Mutating a minibinder against a bacterial riboflavin kinase

The surface covered by the binder is made mostly of exposed loops, bordered by strands and short stretches of helix, and it mixes charged side chains with nonpolar ones. It belongs to a riboflavin kinase from candidate phyla bacteria, and the sequence used may be just one domain of the enzyme. The binder is a helical protein of 80 residues.

Target sequence: MLYNISGKVIKGDGYGRKIGFPTVNLARDFSKEKEFPPDGVYAGTALLDSVEYRAGIVIGPLDKVEAHLIGYAGDAYGKEVTLQIKKFIRDYKKFNTEQELIIQIKKDMELC

Starting binder: SLYDQIMKLTPEQLQRVLARLIKDIKKLGDSPAMRAAKEAFAAQAEKLSRKAGEKPSPKDLATLQAAVAKLFAITSLYKQ

Structure prediction before any mutation:
């Protein structure tokens, strides 16, 4: 499955960085029809400053789009990012503990 | 911004966006904070729906924007 999502990076709450997987959060345009794949976790790529990164991409409620760019350690706030969604990994789900979430994210990243 | 996005919409388009967002918040969690945020959004969305055919005031849009921003902040995908 192939899908493109572009947007400017907005500030998130910093939770991904806290748990070791910093993410970019894309600005949302709710005035447009949703052209996103179903909620879930995906493997794909991110284009940022003309550099392509492998990425774990999460689509969630309220059309939320977050991505962890593998190997990127900078601050992307305000920059434009283009995501290519290539492979479905798993459904979006809630976890009972932070440790269970971290374990799952590590597994997800192995598939990117 | 959400304010800028909504200002460009016809009243009909705004009603479709509101209906979509109302449906989508049902997928969110049930913590007391999330429940309060959902209720605040739903109240504002209902107020704007009752004004169908009218362009929302700047105050109404600012209130809607604040409600959506709060839902978005609570809905960190990695916080779960």
């Amino acid at each position: 499955m192939l899908y493109n999502i572009s947007g400017k990076v907005i500030k998130g709450d910093g939770y991904g960085r806290k748990i070791g997987f910093p993410t970019v959060n894309l600005a949302r345009d709710f005035s447009k029809e949703k052209e996103f794949p179903p909620d879930g976790v995906y493997a794909g790529t991110a284009l940022l400053d003309s550099v392509e990164y492998r990425a774990g991409i999460v689509i969630g409620p309220l059309d939320k789009v977050e991505a962890h760019l593998i190997g990127y350690a900078g601050d992307a706030y305000g920059k434009e990012v283009t995501l290519q969604i290539k492979k479905f990994i798993r459904d979006y789900k809630k976890f009972n503990t932070e440790q269970e979430l971290i374990i799952q994210i590590k597994k997800d990243m192995e598939l990117c | 911004s959400l304010y800028d996005q909504i200002m460009k919409l016809t009243p009909e388009q705004l009603q479709r966006v509101l209906a979509r967002l109302i449906k989508d918040i049902k997928k969110l969690g049930d913590s007391p904070a999330m429940r309060a945020a959902k209720e605040a959004f739903a109240a504002q969305a209902e107020k704007l729906s009752r004004k169908a055919g009218e362009k929302p005031s700047p105050k109404d849009l600012a209130t809607l924007q604040a409600a959506v921003a709060k839902l978005f902040a609570i809905t960190s995908l990695y916080k779960q």

Every structure and outcome here is a computed view of the interface, and none is a laboratory measurement. Each trial mutates the template, meaning the best design so far, and is compared with it. Mutations are always in the binder. The first template is the starting design, which cannot be placed on the target with confidence.

Trial 1. R20L exchanges a long, positively charged side chain in the binder's second helix for a hydrophobic one. With the template's position uncertain, Arg20 has no known partner. The predicted binding call for R20L is a loss. The variant is not reliably placed either, so no contact explains the result, and Arg20 stays.

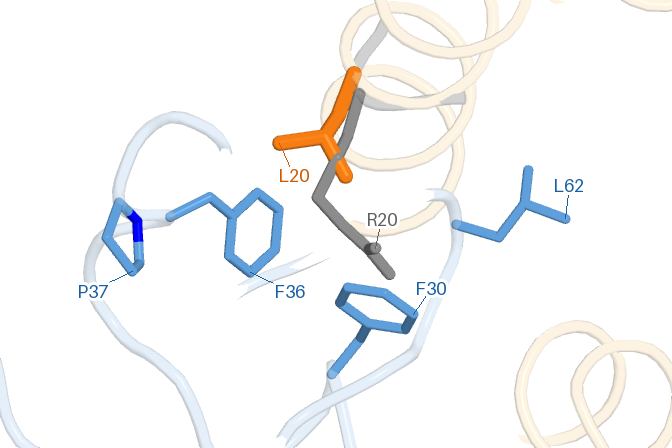
R20L near target Phe30, Phe36, Pro37 and Leu62, with the old side chain in gray, the new one in orange and target residues in blue. The close-ups each come from a single predicted structure, whose polar contacts are dashed; the discussion ignores those that don't recur across predictions.

Trial 2. R20A/I25R shortens the same arginine and puts a new one farther along the second helix, in place of an isoleucine. Neither original residue has contacts that can be assigned. The modelled interaction loses strength against the template, and the binder's position remains uncertain. Both variants lacking Arg20 fare worse, which hints that it is useful, although I25R could account for this loss. The pair is dropped.

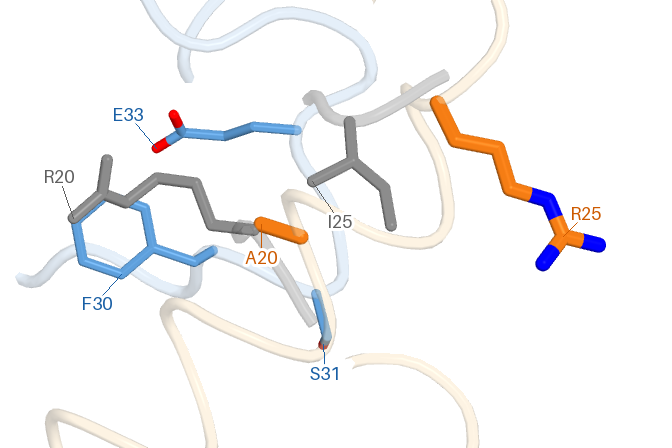
R20A/I25R with target Phe30, Ser31 and Glu33.

Trial 3. S76W puts a large aromatic ring in the binder's C-terminal tail, where Ser76 has no established contact. The variant's predicted grip is looser than before. There is still no dependable arrangement of the two proteins from which to read a cause, and Ser76 is retained.

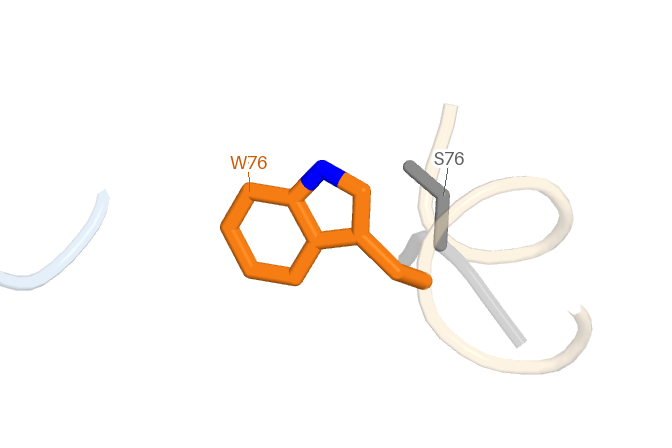
S76W, with no target residue near enough to be drawn.

Trial 4. L9F/L71I enlarges a leucine in the loop after the binder's first helix and moves the branch point of another in the fourth helix. What either leucine touches is unknown. The computed call is a loss. The variant also lacks a convincing placement, so neither mutation can be singled out, and both are discarded.

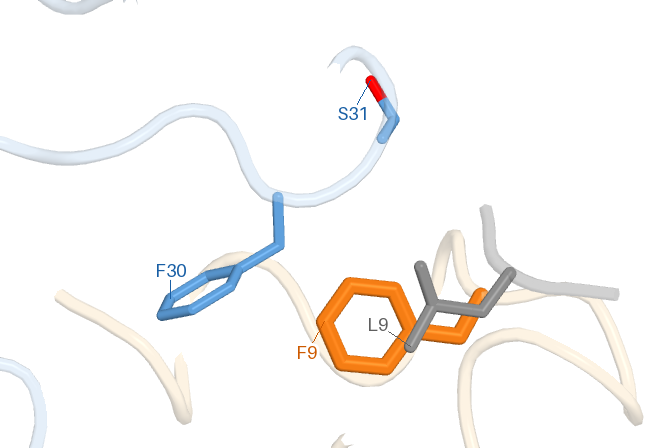
L9F with target Phe30 and Ser31.

Trial 5. V17L lengthens a hydrophobic side chain in the second helix by one carbon. Val17 has no identifiable partner. The interaction is predicted to gain strength over the template. The binder now takes up a defined position, with Leu17 against target Phe30. Leucine reaches farther than valine and is more at home in a helix, and either property could help it settle on this aromatic ring. V17L enters the template.

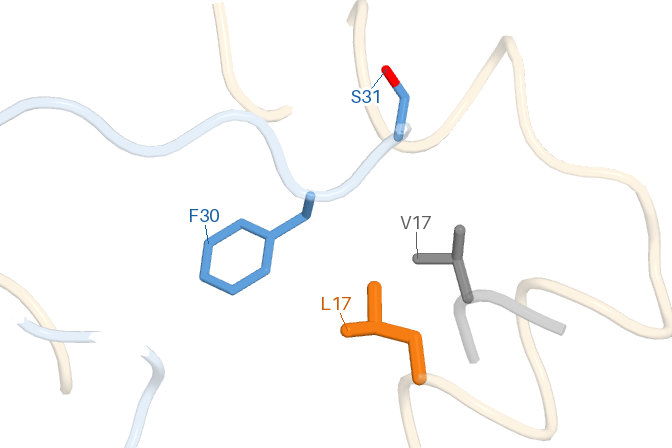
V17L with target Phe30 and Ser31.

Trial 6. D24F/A67L adds hydrophobic bulk to the second and fourth helices. Binder Asp24 lies against target Pro61 and Leu62 and hydrogen bonds to the Leu62 backbone, despite the like charge of target Asp63 nearby. Binder Ala67 makes no consistent contact. The modelled grip is far looser than before, and the defined placement is lost. Phenylalanine removes the charge repulsion but cannot make the hydrogen bond, which may matter more. Leu67 could also disturb the binder's own packing, so the cause stays open. Neither is kept.

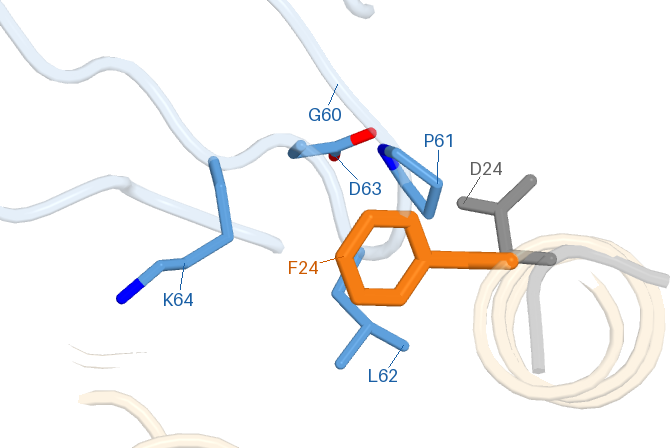
D24F beside the target segment from Gly60 to Lys64.

Trial 7. T75E/K79Y changes two residues in the tail. Binder Thr75 rests on target Lys64 and hydrogen bonds to it through its own backbone, while binder Lys79 forms a salt bridge with target Asp13 and touches target Tyr15. The predicted call is a gain. Glu75 forms salt bridges with target Arg28 and Lys64, and Tyr79 lies against target Tyr15, Thr97, Glu98 and Leu101. An acid suits those basic neighbors, and a ring offers a broad face for packing.

The rest of the interface adjusts too. Binder Arg16 pairs with target Glu33, binder Leu71 reaches target Leu62, and binder Phe72 leaves target Ile10 and Lys64 for Phe30. The gain cannot be divided between the mutations, and both are carried forward.

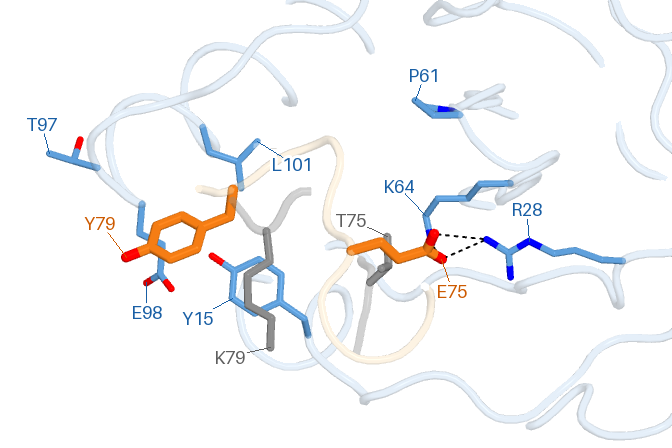
T75E/K79Y with target Tyr15, Arg28, Lys64, Thr97, Glu98 and Leu101.

Trial 8. V68F/F72L adds a ring at one position in the fourth helix and removes one a turn later. Binder Val68 has no lasting contact, whereas Phe72 covers target Arg28, Phe30 and Leu62. The computed interaction gains strength over the template. Phe68 takes over that same patch, and Leu72 keeps touching Arg28 and Leu62. A likely reading is that the two side chains together cover this surface better than the lone ring did. The pair joins the template.

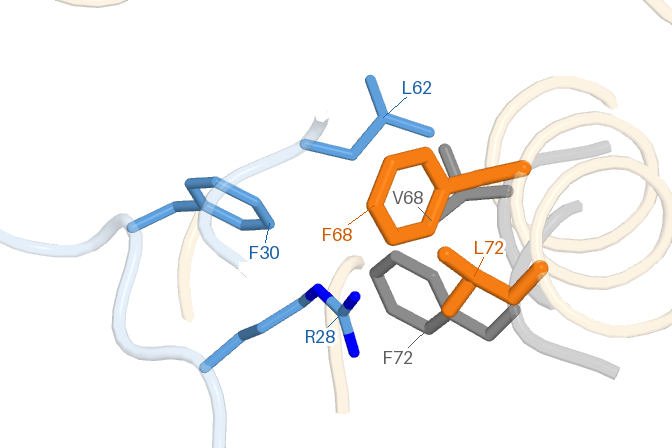
V68F/F72L with target Arg28, Phe30 and Leu62.

Trial 9. L17M/Q80M introduces methionine in the second helix and at the C-terminus. Binder Leu17 sits on target Phe30, and binder Gln80 only grazes a region that includes target Val58, Arg90, Tyr92, Lys93 and Leu101. The predicted grip is looser than before. Met17 still meets Phe30, and Met80 reaches the hydrophobic target residues Val58, Leu101 and Ile105. Binder Arg20 and Tyr79 also gain contacts, but binder Leu2 and Gln5 come away from Phe30, and Gln5 from target Ser31. Losing the first helix's hold may outweigh the new packing, though neither methionine is tested alone. The template is unchanged.

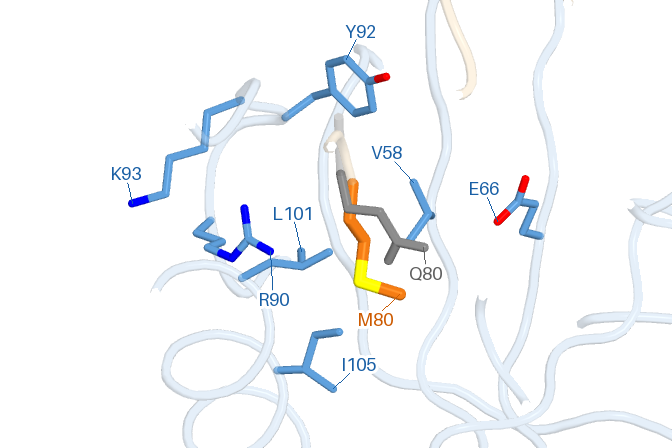
Q80M with target Val58, Arg90, Tyr92, Lys93, Leu101 and Ile105.

Trial 10. L72Q substitutes a polar side chain of similar size for the fourth-helix leucine that touches target Arg28 and Leu62. The modelled call is a large loss, and the binder can no longer be positioned reliably. Both phenylalanine and leucine support a defined interface here, so the position probably needs to be nonpolar, whether to cover the target or to stabilize the binder's helices. Leu72 stays.

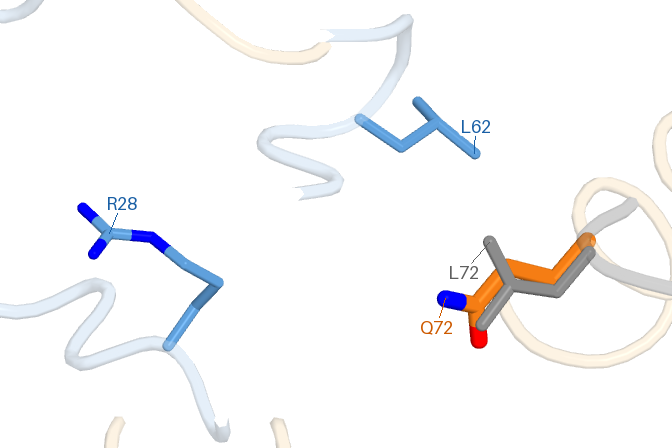
L72Q with target Arg28 and Leu62.

Trial 11. L21M gives the second helix a more flexible hydrophobic side chain where Leu21 touches both target Phe30 and Leu62. The predicted interaction keeps about the strength of the template. Met21 retains only the contact with Leu62, and binder Leu71 and Leu72 lose theirs with that residue. The patch seems to tolerate some rearrangement while its covering remains hydrophobic. With no clear advantage, the mutation is not adopted.

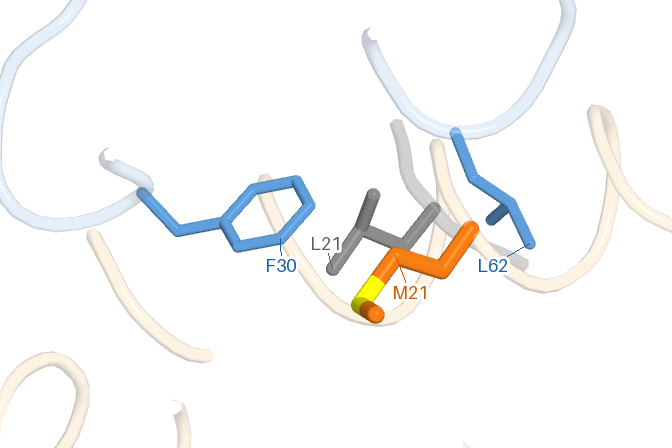
L21M with target Phe30 and Leu62.

Trial 12. L77P places proline in the tail, where Leu77 has no regular partner on the target. The computed grip is tighter than before. Pro77 rests on target Tyr15, and the neighboring binder Tyr78 gains contact with target Phe95, Thr97 and Glu98, although binder Leu72 slips off target Leu62. Proline packs well against aromatic rings and restricts the backbone, so it may hold the tail in a shape that fits this surface. L77P is carried forward.

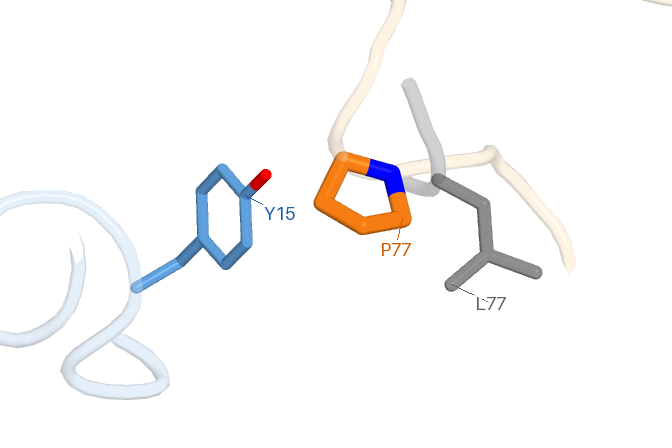
L77P with target Tyr15.

Trial 13. S49R/Y78L alters the third helix and the tail. Binder Ser49 makes no persistent contact. Binder Tyr78 touches target Tyr15, Phe95, Thr97 and Glu98, and its backbone hydrogen bonds to that of Phe95. The predicted call is a gain. Leu78 preserves the backbone bond and most of the packing, exchanging Tyr15 for target Leu101, while Arg49 remains without a partner. A better fit for the smaller leucine is plausible, but an indirect effect of Arg49 cannot be excluded. Both enter the template.

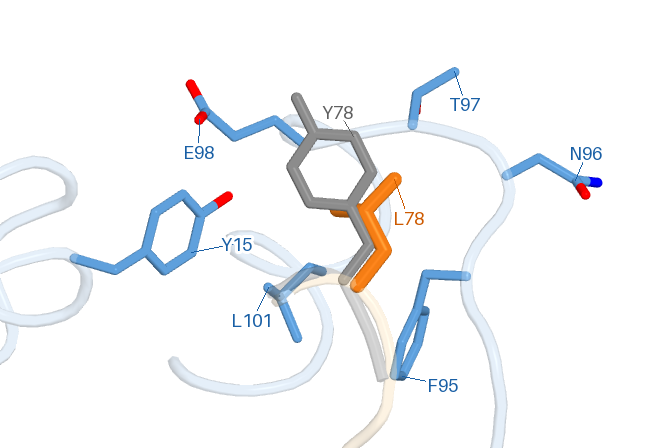
Y78L with target Tyr15, Phe95, Thr97, Glu98 and Leu101.

Trial 14. F68N/Y79R replaces two aromatic residues with polar ones. Binder Phe68 covers target Arg28, Phe30 and Leu62. Binder Tyr79 by now lies against target Tyr92 and Lys94, with its backbone hydrogen bonded to Tyr92. The modelled interaction loses a great deal of strength against the template, and no trustworthy placement remains. Asparagine is too small and polar to cover the patch as a ring does, and arginine could bring positive charge close to Lys94. Either might be responsible, and both are rejected.

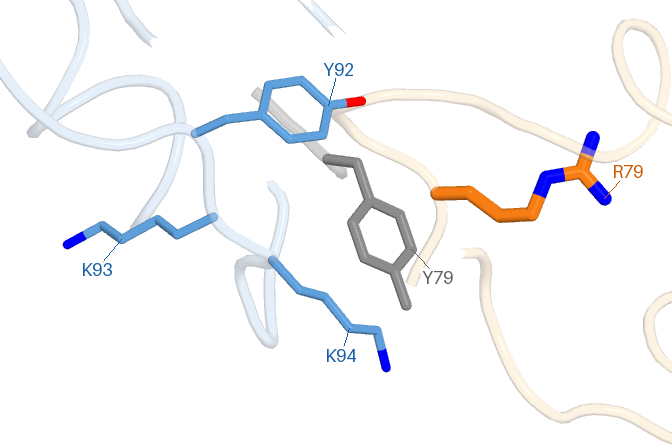
Y79R with target Tyr92, Lys93 and Lys94.

Trial 15. K27F/Y79L puts hydrophobic residues late in the second helix and in the tail. Binder Lys27 forms a salt bridge with target Asp39 and touches target Pro61, while binder Tyr79 meets target Tyr92 and Lys94. The predicted grip is looser than before. Phe27 and Leu79 both touch Tyr92, but the salt bridge, the backbone hydrogen bond at position 79 and the Lys94 contact are gone. Binder Arg16 also loses its pairing with target Glu33, and the first helix sheds contacts. New ones from binder Leu17 and Arg20 to target Phe36 and Pro37 apparently do not compensate. The mutations' separate effects are unknown, and neither is kept.

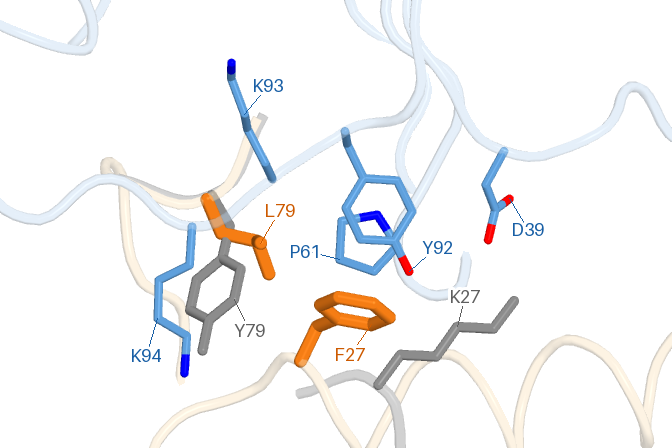
K27F/Y79L with target Asp39, Pro61, Tyr92 and Lys94.

Trial 16. L28Q makes a position polar in the loop after the second helix, where binder Leu28 rests on target Pro61. The computed call is a large loss. Gln28 finds no stable partner, and the binder shifts, trading the contacts of its Leu2, Gln5 and Lys8 with target Phe30 and Ser31 for others along the same loop. Leucine against the nonpolar proline ring probably helps fix the binder's orientation, so it is retained.

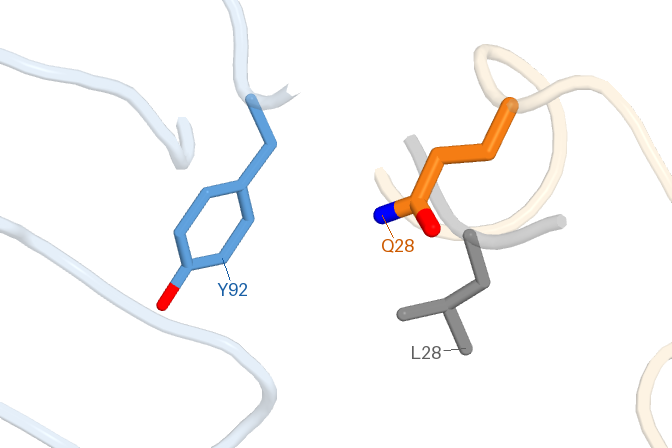
L28Q with target Tyr92.

The best design is the template from trial 13, carrying V17L/S49R/V68F/F72L/T75E/L77P/Y78L/K79Y. Its predicted binding is far better than that of the start, and its interface is modelled with confidence.

Final binder: SLYDQIMKLTPEQLQRLLARLIKDIKKLGDSPAMRAAKEAFAAQAEKLRRKAGEKPSPKDLATLQAAFAKLLAIESPLYQ

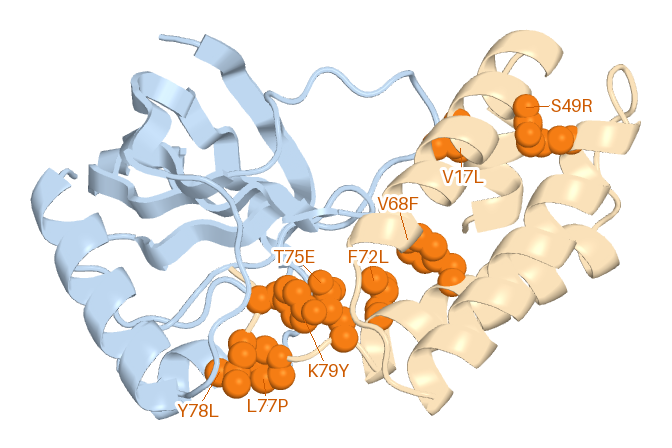
The final complex, with the target in pale blue, the binder in pale orange and the side chains that differ from the start as orange spheres.

Against this target, the predictions favor hydrophobic cover for Phe30, Pro61, Leu62 and the neighboring Arg28. The binder supplies it with leucines at 17, 21, 28, 71 and 72 and a phenylalanine at 68, helped by Leu2 and Gln5 in the first helix. Single mutations give the clearest support to positions 17, 28 and 72, while position 21 also accepts methionine.

Around that patch, the favored design has polar partners: binder Arg16, Arg20 and Lys27 pair with target Glu33, Asp63 and Asp39, respectively, and binder Asp24 hydrogen bonds to the target's Leu62 backbone. The tail provides a second area of contact, with binder Pro77 on target Tyr15, Leu78 against target Phe95 and Leu101, and Tyr79 on target Tyr92, reinforced by backbone hydrogen bonds from positions 78 to 80. Binder Glu75 ends up hydrogen bonded to target Tyr92, so its earlier salt bridges are not a fixed requirement.

The predictions argue most directly against polar substitutions such as glutamine at binder positions 28 and 72. Less certainly, since these mutations come in pairs, they discourage giving up the rings at 68 and 79 or trading Asp24 and Lys27 for hydrophobic bulk.